Side-chain changes in a nanobody designed against NEURL3

The target is the NHR domain of the human E3 ubiquitin-protein ligase NEURL3.

Target sequence: ALRFHAEAKGAQVRLDTRGCIAHRRTTFHDGIVFSQRPVRLGERVALRVLREESGWCGGLRVGFTRLDPACVSVPSLPPFLCPDLEEQSPTWAAVLPEGCALTGDLVRFWVDRRGCLFAKVNAGCRLLLREGVPVGAPLWAVMDVYGTTKAIELLDP

Starting nanobody, numbered sequentially along its chain: EVQLVESGGGVVQPGGSLRLSCAASGFTLSSTSMYWYRQAAGIERELIASISRRGYIEYVDSVKGRFTISRDNSENTMYLQMNSLRAEDTGLYYCTASTLSFPPAIFNFNLYWGQGTLVTVSS

In silico complex, binder last:
Amino acid sequence: ALRFHAEAKGAQVRLDTRGCIAHRRTTFHDGIVFSQRPVRLGERVALRVLREESGWCGGLRVGFTRLDPACVSVPSLPPFLCPDLEEQSPTWAAVLPEGCALTGDLVRFWVDRRGCLFAKVNAGCRLLLREGVPVGAPLWAVMDVYGTTKAIELLDP
Amino acid sequence: EVQLVESGGGVVQPGGSLRLSCAASGFTLSSTSMYWYRQAAGIERELIASISRRGYIEYVDSVKGRFTISRDNSENTMYLQMNSLRAEDTGLYYCTASTLSFPPAIFNFNLYWGQGTLVTVSS
Repeated sequence: ALRFHAEAKGAQVRLDTRGCIAHRRTTFHDGIVFSQRPVRLGERVALRVLREESGWCGGLRVGFTRLDPACVSVPSLPPFLCPDLEEQSPTWAAVLPEGCALTGDLVRFWVDRRGCLFAKVNAGCRLLLREGVPVGAPLWAVMDVYGTTKAIELLDP
Repeated sequence: EVQLVESGGGVVQPGGSLRLSCAASGFTLSSTSMYWYRQAAGIERELIASISRRGYIEYVDSVKGRFTISRDNSENTMYLQMNSLRAEDTGLYYCTASTLSFPPAIFNFNLYWGQGTLVTVSS
């Protein structure tokens, strides 16, 4: 099962003791989190949006990275997954469409053998978020508890 | 040697405007991410605006629609146009630029900091 990496996280992120829930404290930014291990190709990363916060524009960002979280020097991640971490590391991410990532939503995302990043929200249709994710070496899941998304919980598959 | 020098701060009444400048030397400002932070007395510095290497822009919601970040590559200068200023905008404004070069063996996001320019919005 996936958990959040305990140390490589945005400065505003608090994790629960099991590493399953990530909650952003007070800012709209500094909410980057990683899976604790690489994903397998096609492995669905499943999360539930636990809380929204009004007063911000835009929400949850999801993707995959070659950046091993064990190689992130404490304390520093940039404020934003999109565009900052994407520009500063081998990272491929996307913002979910408008109306997705509402409180209670089940979000699943994954990368396939062709390097396509997909998501599925609740029982909805599969969404192609982007292409071009290189798939010949390990990838970690990366998420940004950004803006209107205040807390997320990683779920067992 | 990397230097960032802010200017343009001053005293302004509520509803007024100021334009802050950040002159960069020792690097090309379009080669890195740049940020404006502000610090009110007694609180931590807060990020208020950013411009990425590729020109993507983010703002904290409290300044959206009032502040505009921009850069002039020919002058190697970043700007913050501040309109409709409010008392809560009072503080020391810092220009910053990312220290990263790509790709690092150990990822370590850090910032070069200017010395700051003071903005006072008095009622």

None of these nanobodies has been made or assayed, and all structures and binding effects are computed predictions.

Design 1 changes phenylalanine 102 to lysine, phenylalanine 107 to isoleucine, phenylalanine 109 to aspartate and asparagine 110 to histidine, all in the binder's CDR3 loop. It is predicted to bind far more weakly than the starting nanobody, which remains the running best. Originally, binder Phe107 and Phe109 cover a largely nonpolar target patch that includes Leu67, Leu77, Pro78 and Leu85. Aspartate probably suits this patch poorly, but the new complex cannot be modelled reliably.

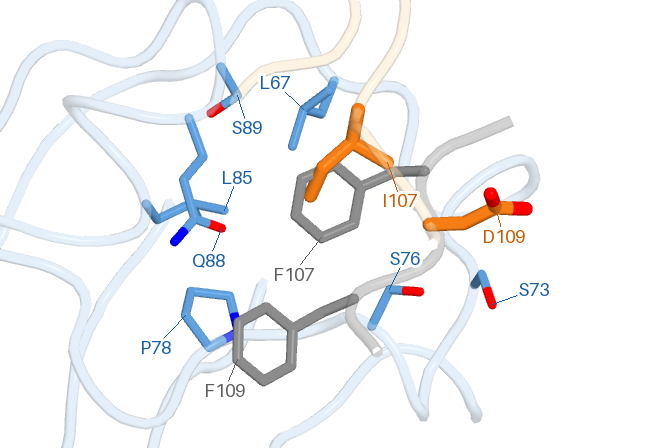
Phenylalanine 107 to isoleucine and phenylalanine 109 to aspartate, with old side chains gray, new ones orange, and target residues, including Leu67 and Pro78, blue. The close-ups each come from a single predicted structure, whose polar contacts are dashed; the text counts only contacts that most of the models share.

Design 2 changes serine 33 to tyrosine in CDR1, serine 52 to glycine in CDR2, and phenylalanine 102 to histidine and asparagine 108 to leucine in CDR3. Predicted binding is far weaker than for the running best. Binder Ser33, Ser52 and Asn108 originally hydrogen-bond to target Gln88, Glu87 and Ser76, respectively. Losing these small polar groups may be costly, though the new binding geometry is uncertain.

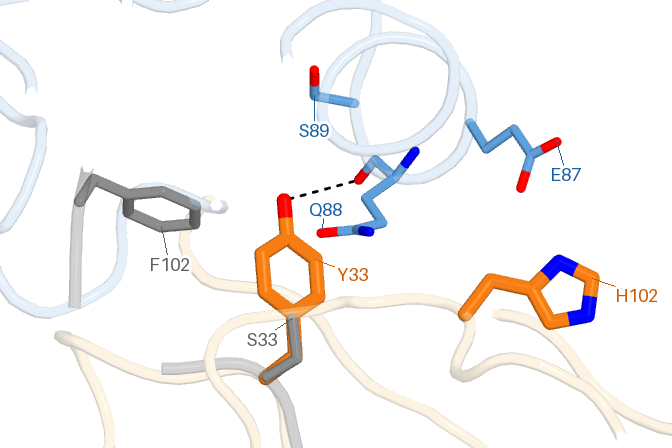
Phenylalanine 102 to histidine and serine 33 to tyrosine near target Glu87, Gln88 and Ser89, with the old binder overlaid on the new pose.

Design 3, with phenylalanine 107 to tyrosine and asparagine 108 to histidine, is predicted to bind more weakly and is set aside. Binder Tyr107 keeps the backbone hydrogen bonds to target Cys71 and Ser73 but leaves Leu77, Pro78 and Leu85. Binder His108 hydrogen-bonds to target Ser73 instead of Ser76. Poorer coverage of the nonpolar patch is a plausible cause.

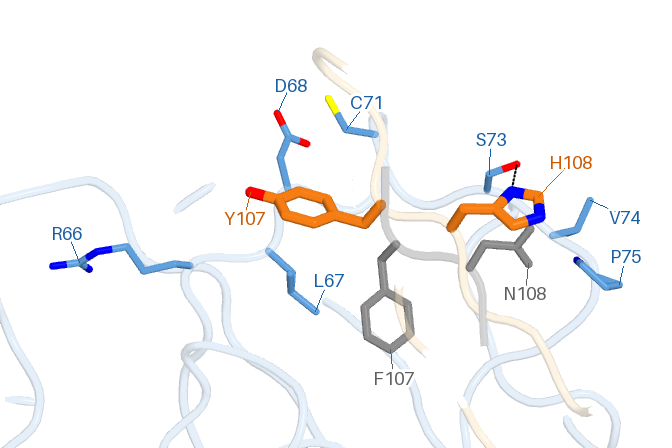
Phenylalanine 107 to tyrosine and asparagine 108 to histidine near target Leu67, Cys71 and Ser73.

Design 4 combines alanine 105 to glycine, phenylalanine 107 to tyrosine, asparagine 108 to histidine and phenylalanine 109 to tryptophan. It is predicted to bind slightly more tightly and becomes the running best. Binder Trp109 gives up target Pro79 but reaches Leu67 and Leu85 and hydrogen-bonds to Gln88, while binder residue 105 only grazes target Cys71 in either form. The larger ring may cover the surface that Tyr107 vacates, although the glycine could also contribute.

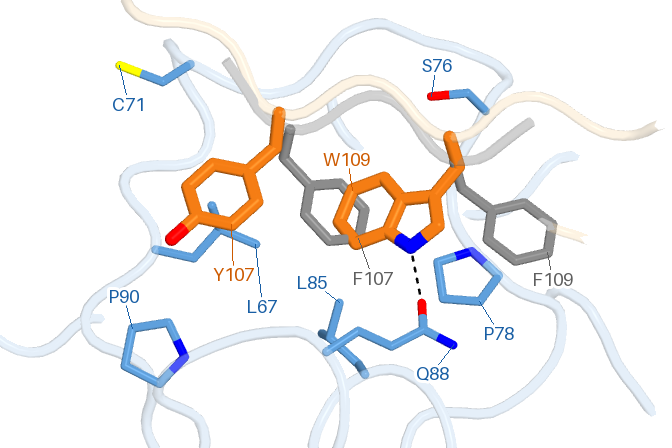
Phenylalanine 107 to tyrosine and phenylalanine 109 to tryptophan near target Leu67, Leu85 and Gln88.

Design 5 changes only tryptophan 109 to glutamine and is predicted to bind more weakly, so tryptophan stays. Glutamine holds on to target Ser76 but loses the ring's contacts with Leu67, Leu77, Pro78, Leu85 and Gln88. A flexible polar side chain appears to be a poor substitute for a broad aromatic face here.

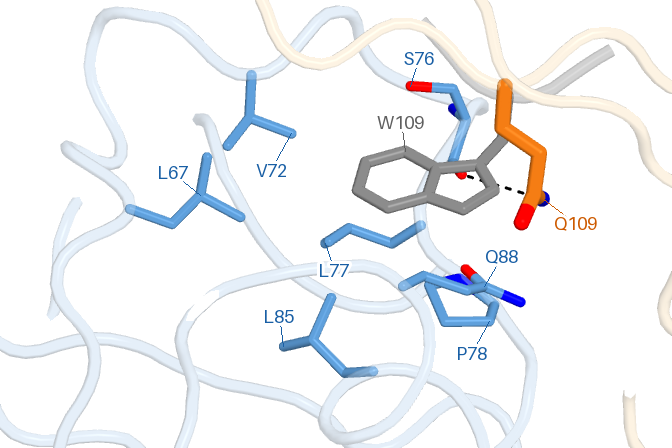
Tryptophan 109 to glutamine among target Leu67, Ser76, Pro78 and Leu85.

Design 6 changes arginine 53 to isoleucine in CDR2, and threonine 99 to serine, proline 103 to arginine and histidine 108 to threonine in CDR3. Predicted binding is about the same, and the running best stands. Binder Ile53 keeps a backbone hydrogen bond to target Glu87 and adds packing against Gln88, whereas binder Thr108 hydrogen-bonds to target Ser73 without histidine's packing. Binder residues 99 and 103 make no lasting contact. Small gains and losses may cancel.

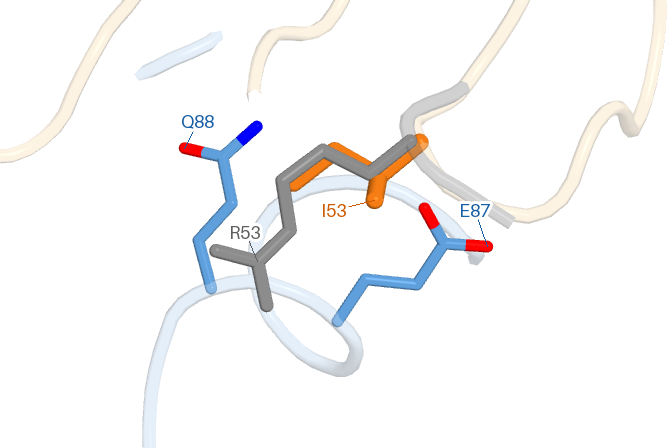
Arginine 53 to isoleucine beside target Glu87 and Gln88.

Design 7 pairs serine 33 to arginine with tyrosine 107 to glutamine; it is predicted to bind far more weakly and is dropped. In the running best, Ser33 hydrogen-bonds to target Asp84 and Gln88, and binder Tyr107 rests on target Leu67, Ser89 and Pro90. Arginine may crowd a site suited to serine, and glutamine removes a ring, but no dependable structure distinguishes these explanations.

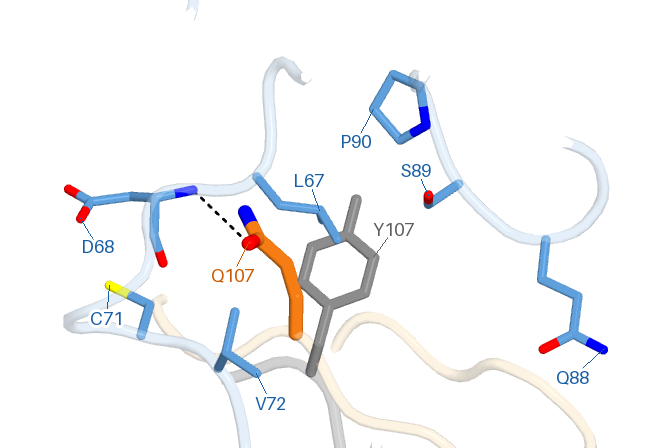
Tyrosine 107 to glutamine near target Leu67, Ser89 and Pro90.

Design 8 changes glutamate 58 to alanine in CDR2, which weakens predicted binding and is not kept. Binder Glu58 hydrogen-bonds to target Tyr146, whereas alanine makes no persistent contact, and binder Ser52 also loses its packing on target Pro83. A methyl group is probably too short to reach this surface.

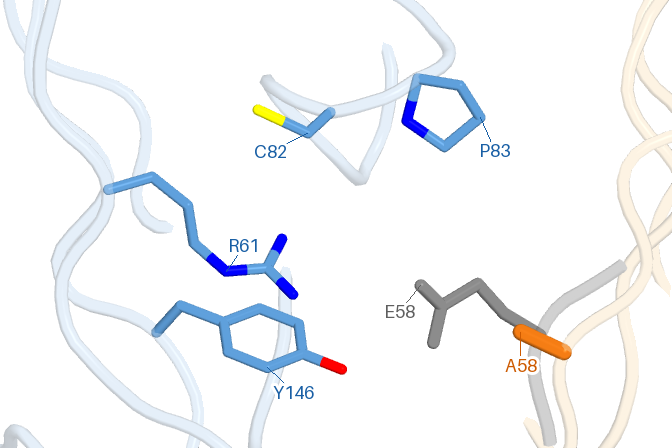
Glutamate 58 to alanine near target Pro83 and Tyr146.

Design 9 changes tyrosine 35 to methionine in CDR1 and tyrosine 107 to phenylalanine, and is predicted to bind far more weakly than the running best. Binder Tyr35 lies against target Pro79 and Asp84 and hydrogen-bonds to the latter, a bond methionine cannot supply. The new complex is too uncertain to interpret. Because the starting nanobody accommodates Phe107, methionine is the likelier cause, though it is not tested alone.

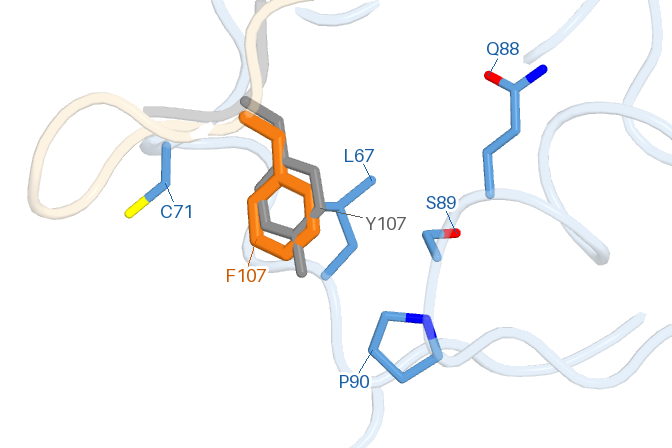
Tyrosine 107 to phenylalanine near target Leu67, Cys71 and Pro90.

Design 10, with histidine 108 to threonine alone, is predicted to bind more weakly, though with some doubt, and histidine is retained. Both side chains touch target Ser73, but only histidine hydrogen-bonds to it here. Threonine does make that bond in design 6, so its loss is a tentative explanation.

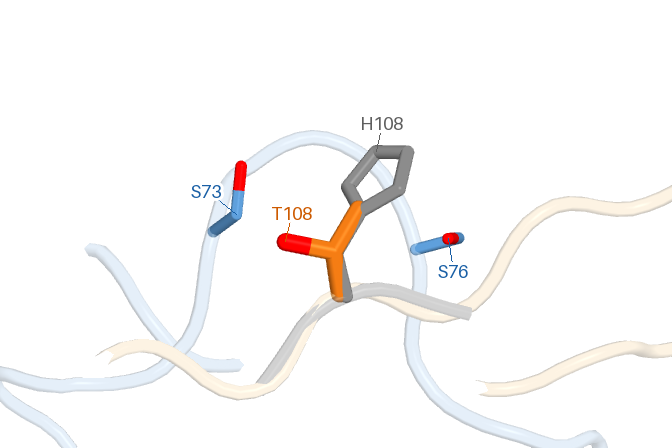
Histidine 108 to threonine beside target Ser73 and Ser76.

Design 11 changes tyrosine 56 to arginine in CDR2 and isoleucine 106 to arginine in CDR3. It is predicted to bind more tightly and becomes the running best. Binder Arg56 preserves the packing on target Pro83 and adds salt bridges to Glu86 and Glu87. Where binder Ile106 lies against target Cys71 and Ser73, arginine hydrogen-bonds to Ser73 and the Val72 backbone. Long hydrogen-bond donors plausibly suit these carboxylates and backbone oxygens, but the gain cannot be assigned to either change.

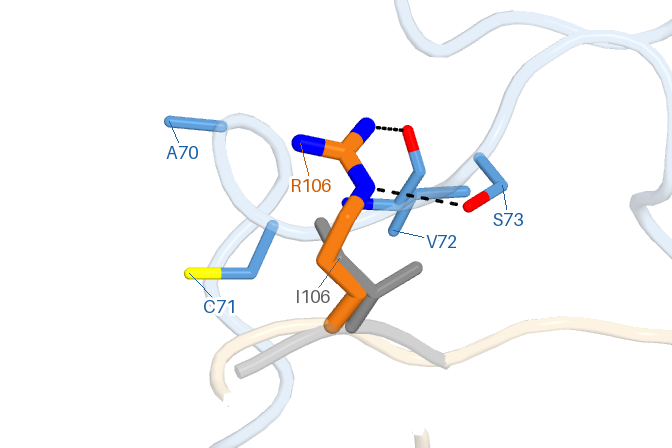
Isoleucine 106 to arginine beside target Cys71, Val72 and Ser73.

Design 12 carries arginine 54 to lysine and glutamate 58 to tryptophan in CDR2, with serine 98 to threonine and tyrosine 107 to valine in CDR3. It is predicted to bind more weakly and is discarded. Binder residues 54 and 107 keep their contacts, and Thr98 only brushes target Gln88. Binder Trp58 trades target Phe80 and Tyr146 for Phe28, while framework Leu47 loses target Pro79 and framework Val60 loses target Phe28 and Trp56. The bulky ring may push the framework away.

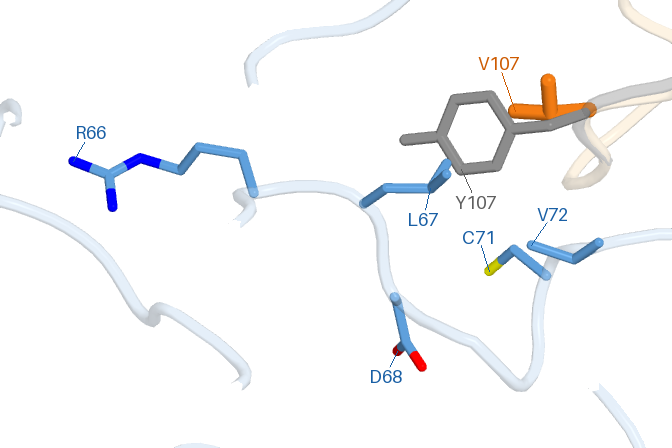
Tyrosine 107 to valine near target Leu67, Cys71 and Val72.

Design 13 changes arginine 54 to histidine and arginine 106 to phenylalanine, leaving predicted binding essentially unchanged and the running best in place. Binder His54 retains the packing and backbone hydrogen bond with target Glu87. Binder Phe106 replaces arginine's hydrogen bonds with packing on target Cys71 and Ser73. Positive charge therefore seems dispensable at both positions.

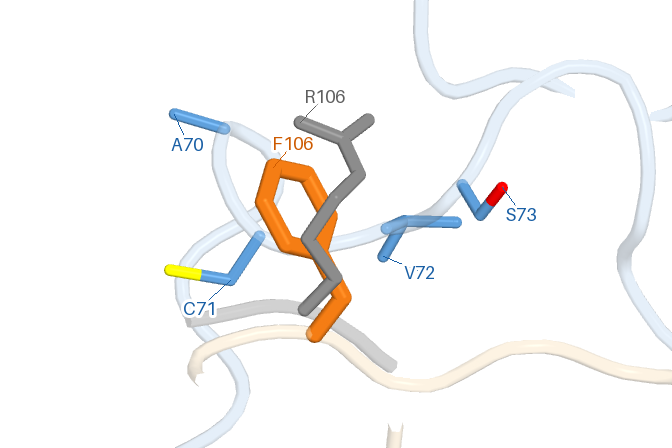
Arginine 106 to phenylalanine beside target Cys71, Val72 and Ser73.

Design 14 changes arginine 53 to isoleucine and threonine 99 to serine. Predicted binding is slightly tighter, and both changes join the running best. Binder Ile53 loses arginine's hydrogen bond to the backbone of target Glu87, keeps the one made by its own backbone, and adds packing on target Gln88. Binder residue 99 stays off the target, so the packing is the more evident explanation, though neither change is isolated.

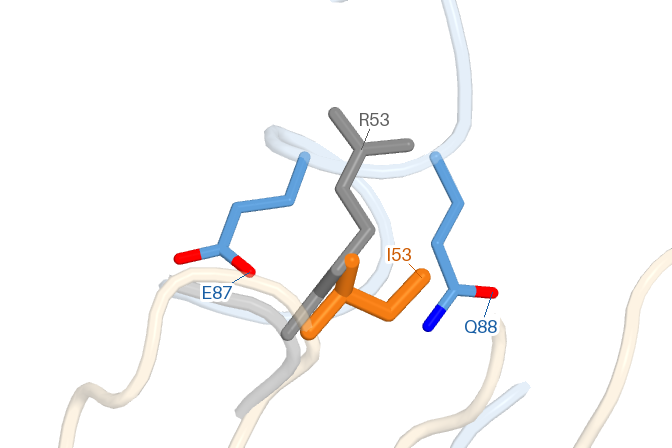
Arginine 53 to isoleucine next to target Glu87 and Gln88.

Design 15 changes arginine 106 to serine and is predicted to bind more weakly, so arginine remains. In this comparison both residues simply touch target Cys71, which does not explain the difference. Nearby, binder Trp109 loses its contact with target Leu67 and its backbone hydrogen bond to Ser76, suggesting that a large residue at 106 helps seat the loop.

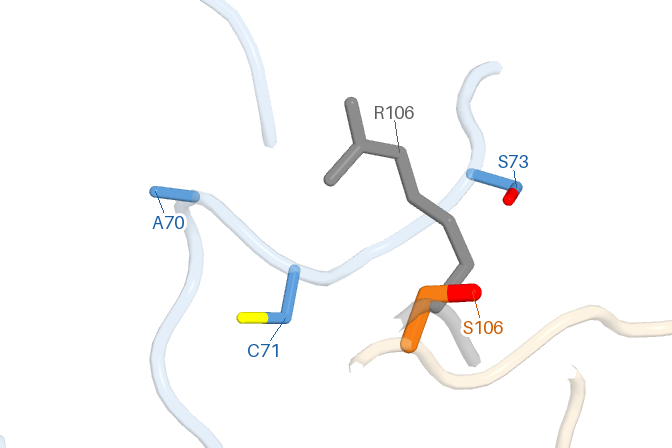
Arginine 106 to serine beside target Ala70, Cys71 and Ser73.

Design 16 changes glutamate 58 to isoleucine and is predicted to bind more tightly, becoming the running best. Binder Glu58, despite its earlier bond to target Tyr146, has no stable contact in this comparison. Isoleucine nestles against target Phe28, Phe80 and Pro83. This nonpolar cluster seems to prefer a medium-sized hydrophobic side chain, with alanine too short and tryptophan perhaps too large.

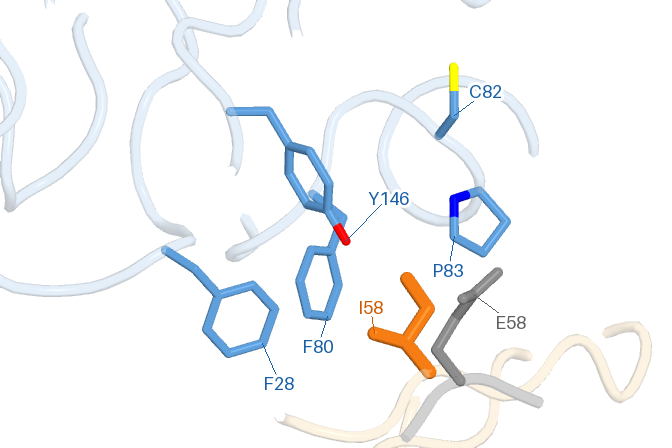
Glutamate 58 to isoleucine among target Phe28, Phe80 and Pro83.

Design 17 changes arginine 54 to leucine, isoleucine 58 to proline, proline 103 to serine and asparagine 110 to valine. Weaker binding is predicted, and the running best stands. Binder Pro58 keeps target Phe80 but loses Phe28 and Pro83. Binder Leu54 preserves the contacts with target Glu87, and binder residues 103 and 110 remain off the interface, so reduced packing at 58 is the likeliest cause.

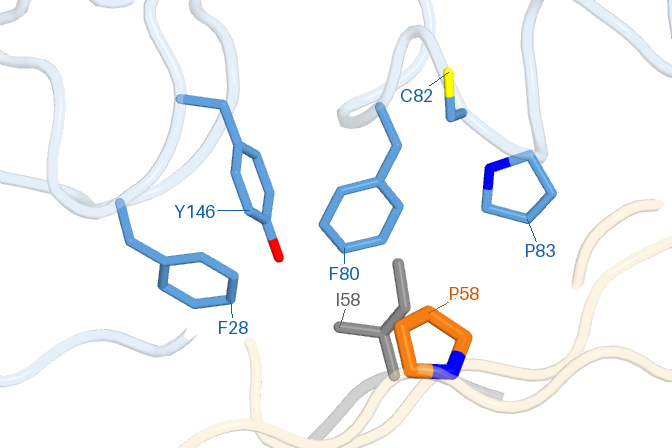
Isoleucine 58 to proline near target Phe28, Phe80 and Pro83.

Design 18 changes isoleucine 58 to glutamate and, in CDR3, serine 101 to threonine. It is predicted to bind more weakly and is not adopted. Binder Glu58 forms a salt bridge to target Arg61 and a hydrogen bond to Tyr146, and still touches Phe80, but loses Phe28 and Pro83. Binder residue 101 has no lasting contact either way. The polar bonds probably fail to repay the lost packing and the cost of stripping water from a carboxylate.

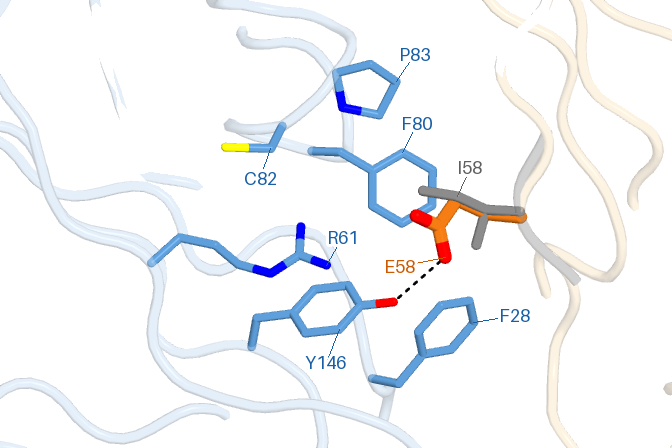
Isoleucine 58 to glutamate near target Arg61, Phe80 and Tyr146.

The best overall is design 16, which also carries the changes from designs 4, 11 and 14 and is predicted to bind far more tightly than the starting nanobody.

Final sequence: EVQLVESGGGVVQPGGSLRLSCAASGFTLSSTSMYWYRQAAGIERELIASISIRGRIIYVDSVKGRFTISRDNSENTMYLQMNSLRAEDTGLYYCTASSLSFPPGRYHWNLYWGQGTLVTVSS

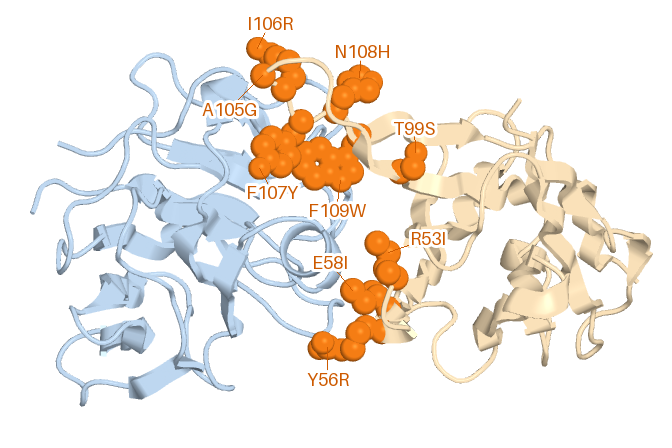
The whole final complex, with the target pale blue, the binder pale orange and side chains that differ from the start as orange spheres.

Against this target, the predictions favor covering two nonpolar patches. A large aromatic, tryptophan, at binder position 109 suits target Leu67, Leu77, Pro78 and Leu85. A medium hydrophobic residue, isoleucine, at binder position 58 suits target Phe28, Phe80 and Pro83, with framework Leu47 and Val60 packed alongside. In CDR3, the predictions also favor a large residue at 106, probably histidine at 108, and probably an aromatic at 107, whose backbone pairs with target Cys71 and Ser73.

Facing target Asp84, Glu87 and Gln88, the favored designs keep binder Ser33, Tyr35 and Ser52 as hydrogen-bonding partners, although these are only ever replaced together with other residues. Binder Ile53 and Arg56 likewise enter only in pairs of changes, and the Arg56 salt bridges are absent from the final model. The predictions argue against smaller polar residues at 109, serine at 106, and a very short or acidic residue at 58. Less directly, they argue against proline or tryptophan at 58, bulk at 33 and the loss of tyrosine at 35.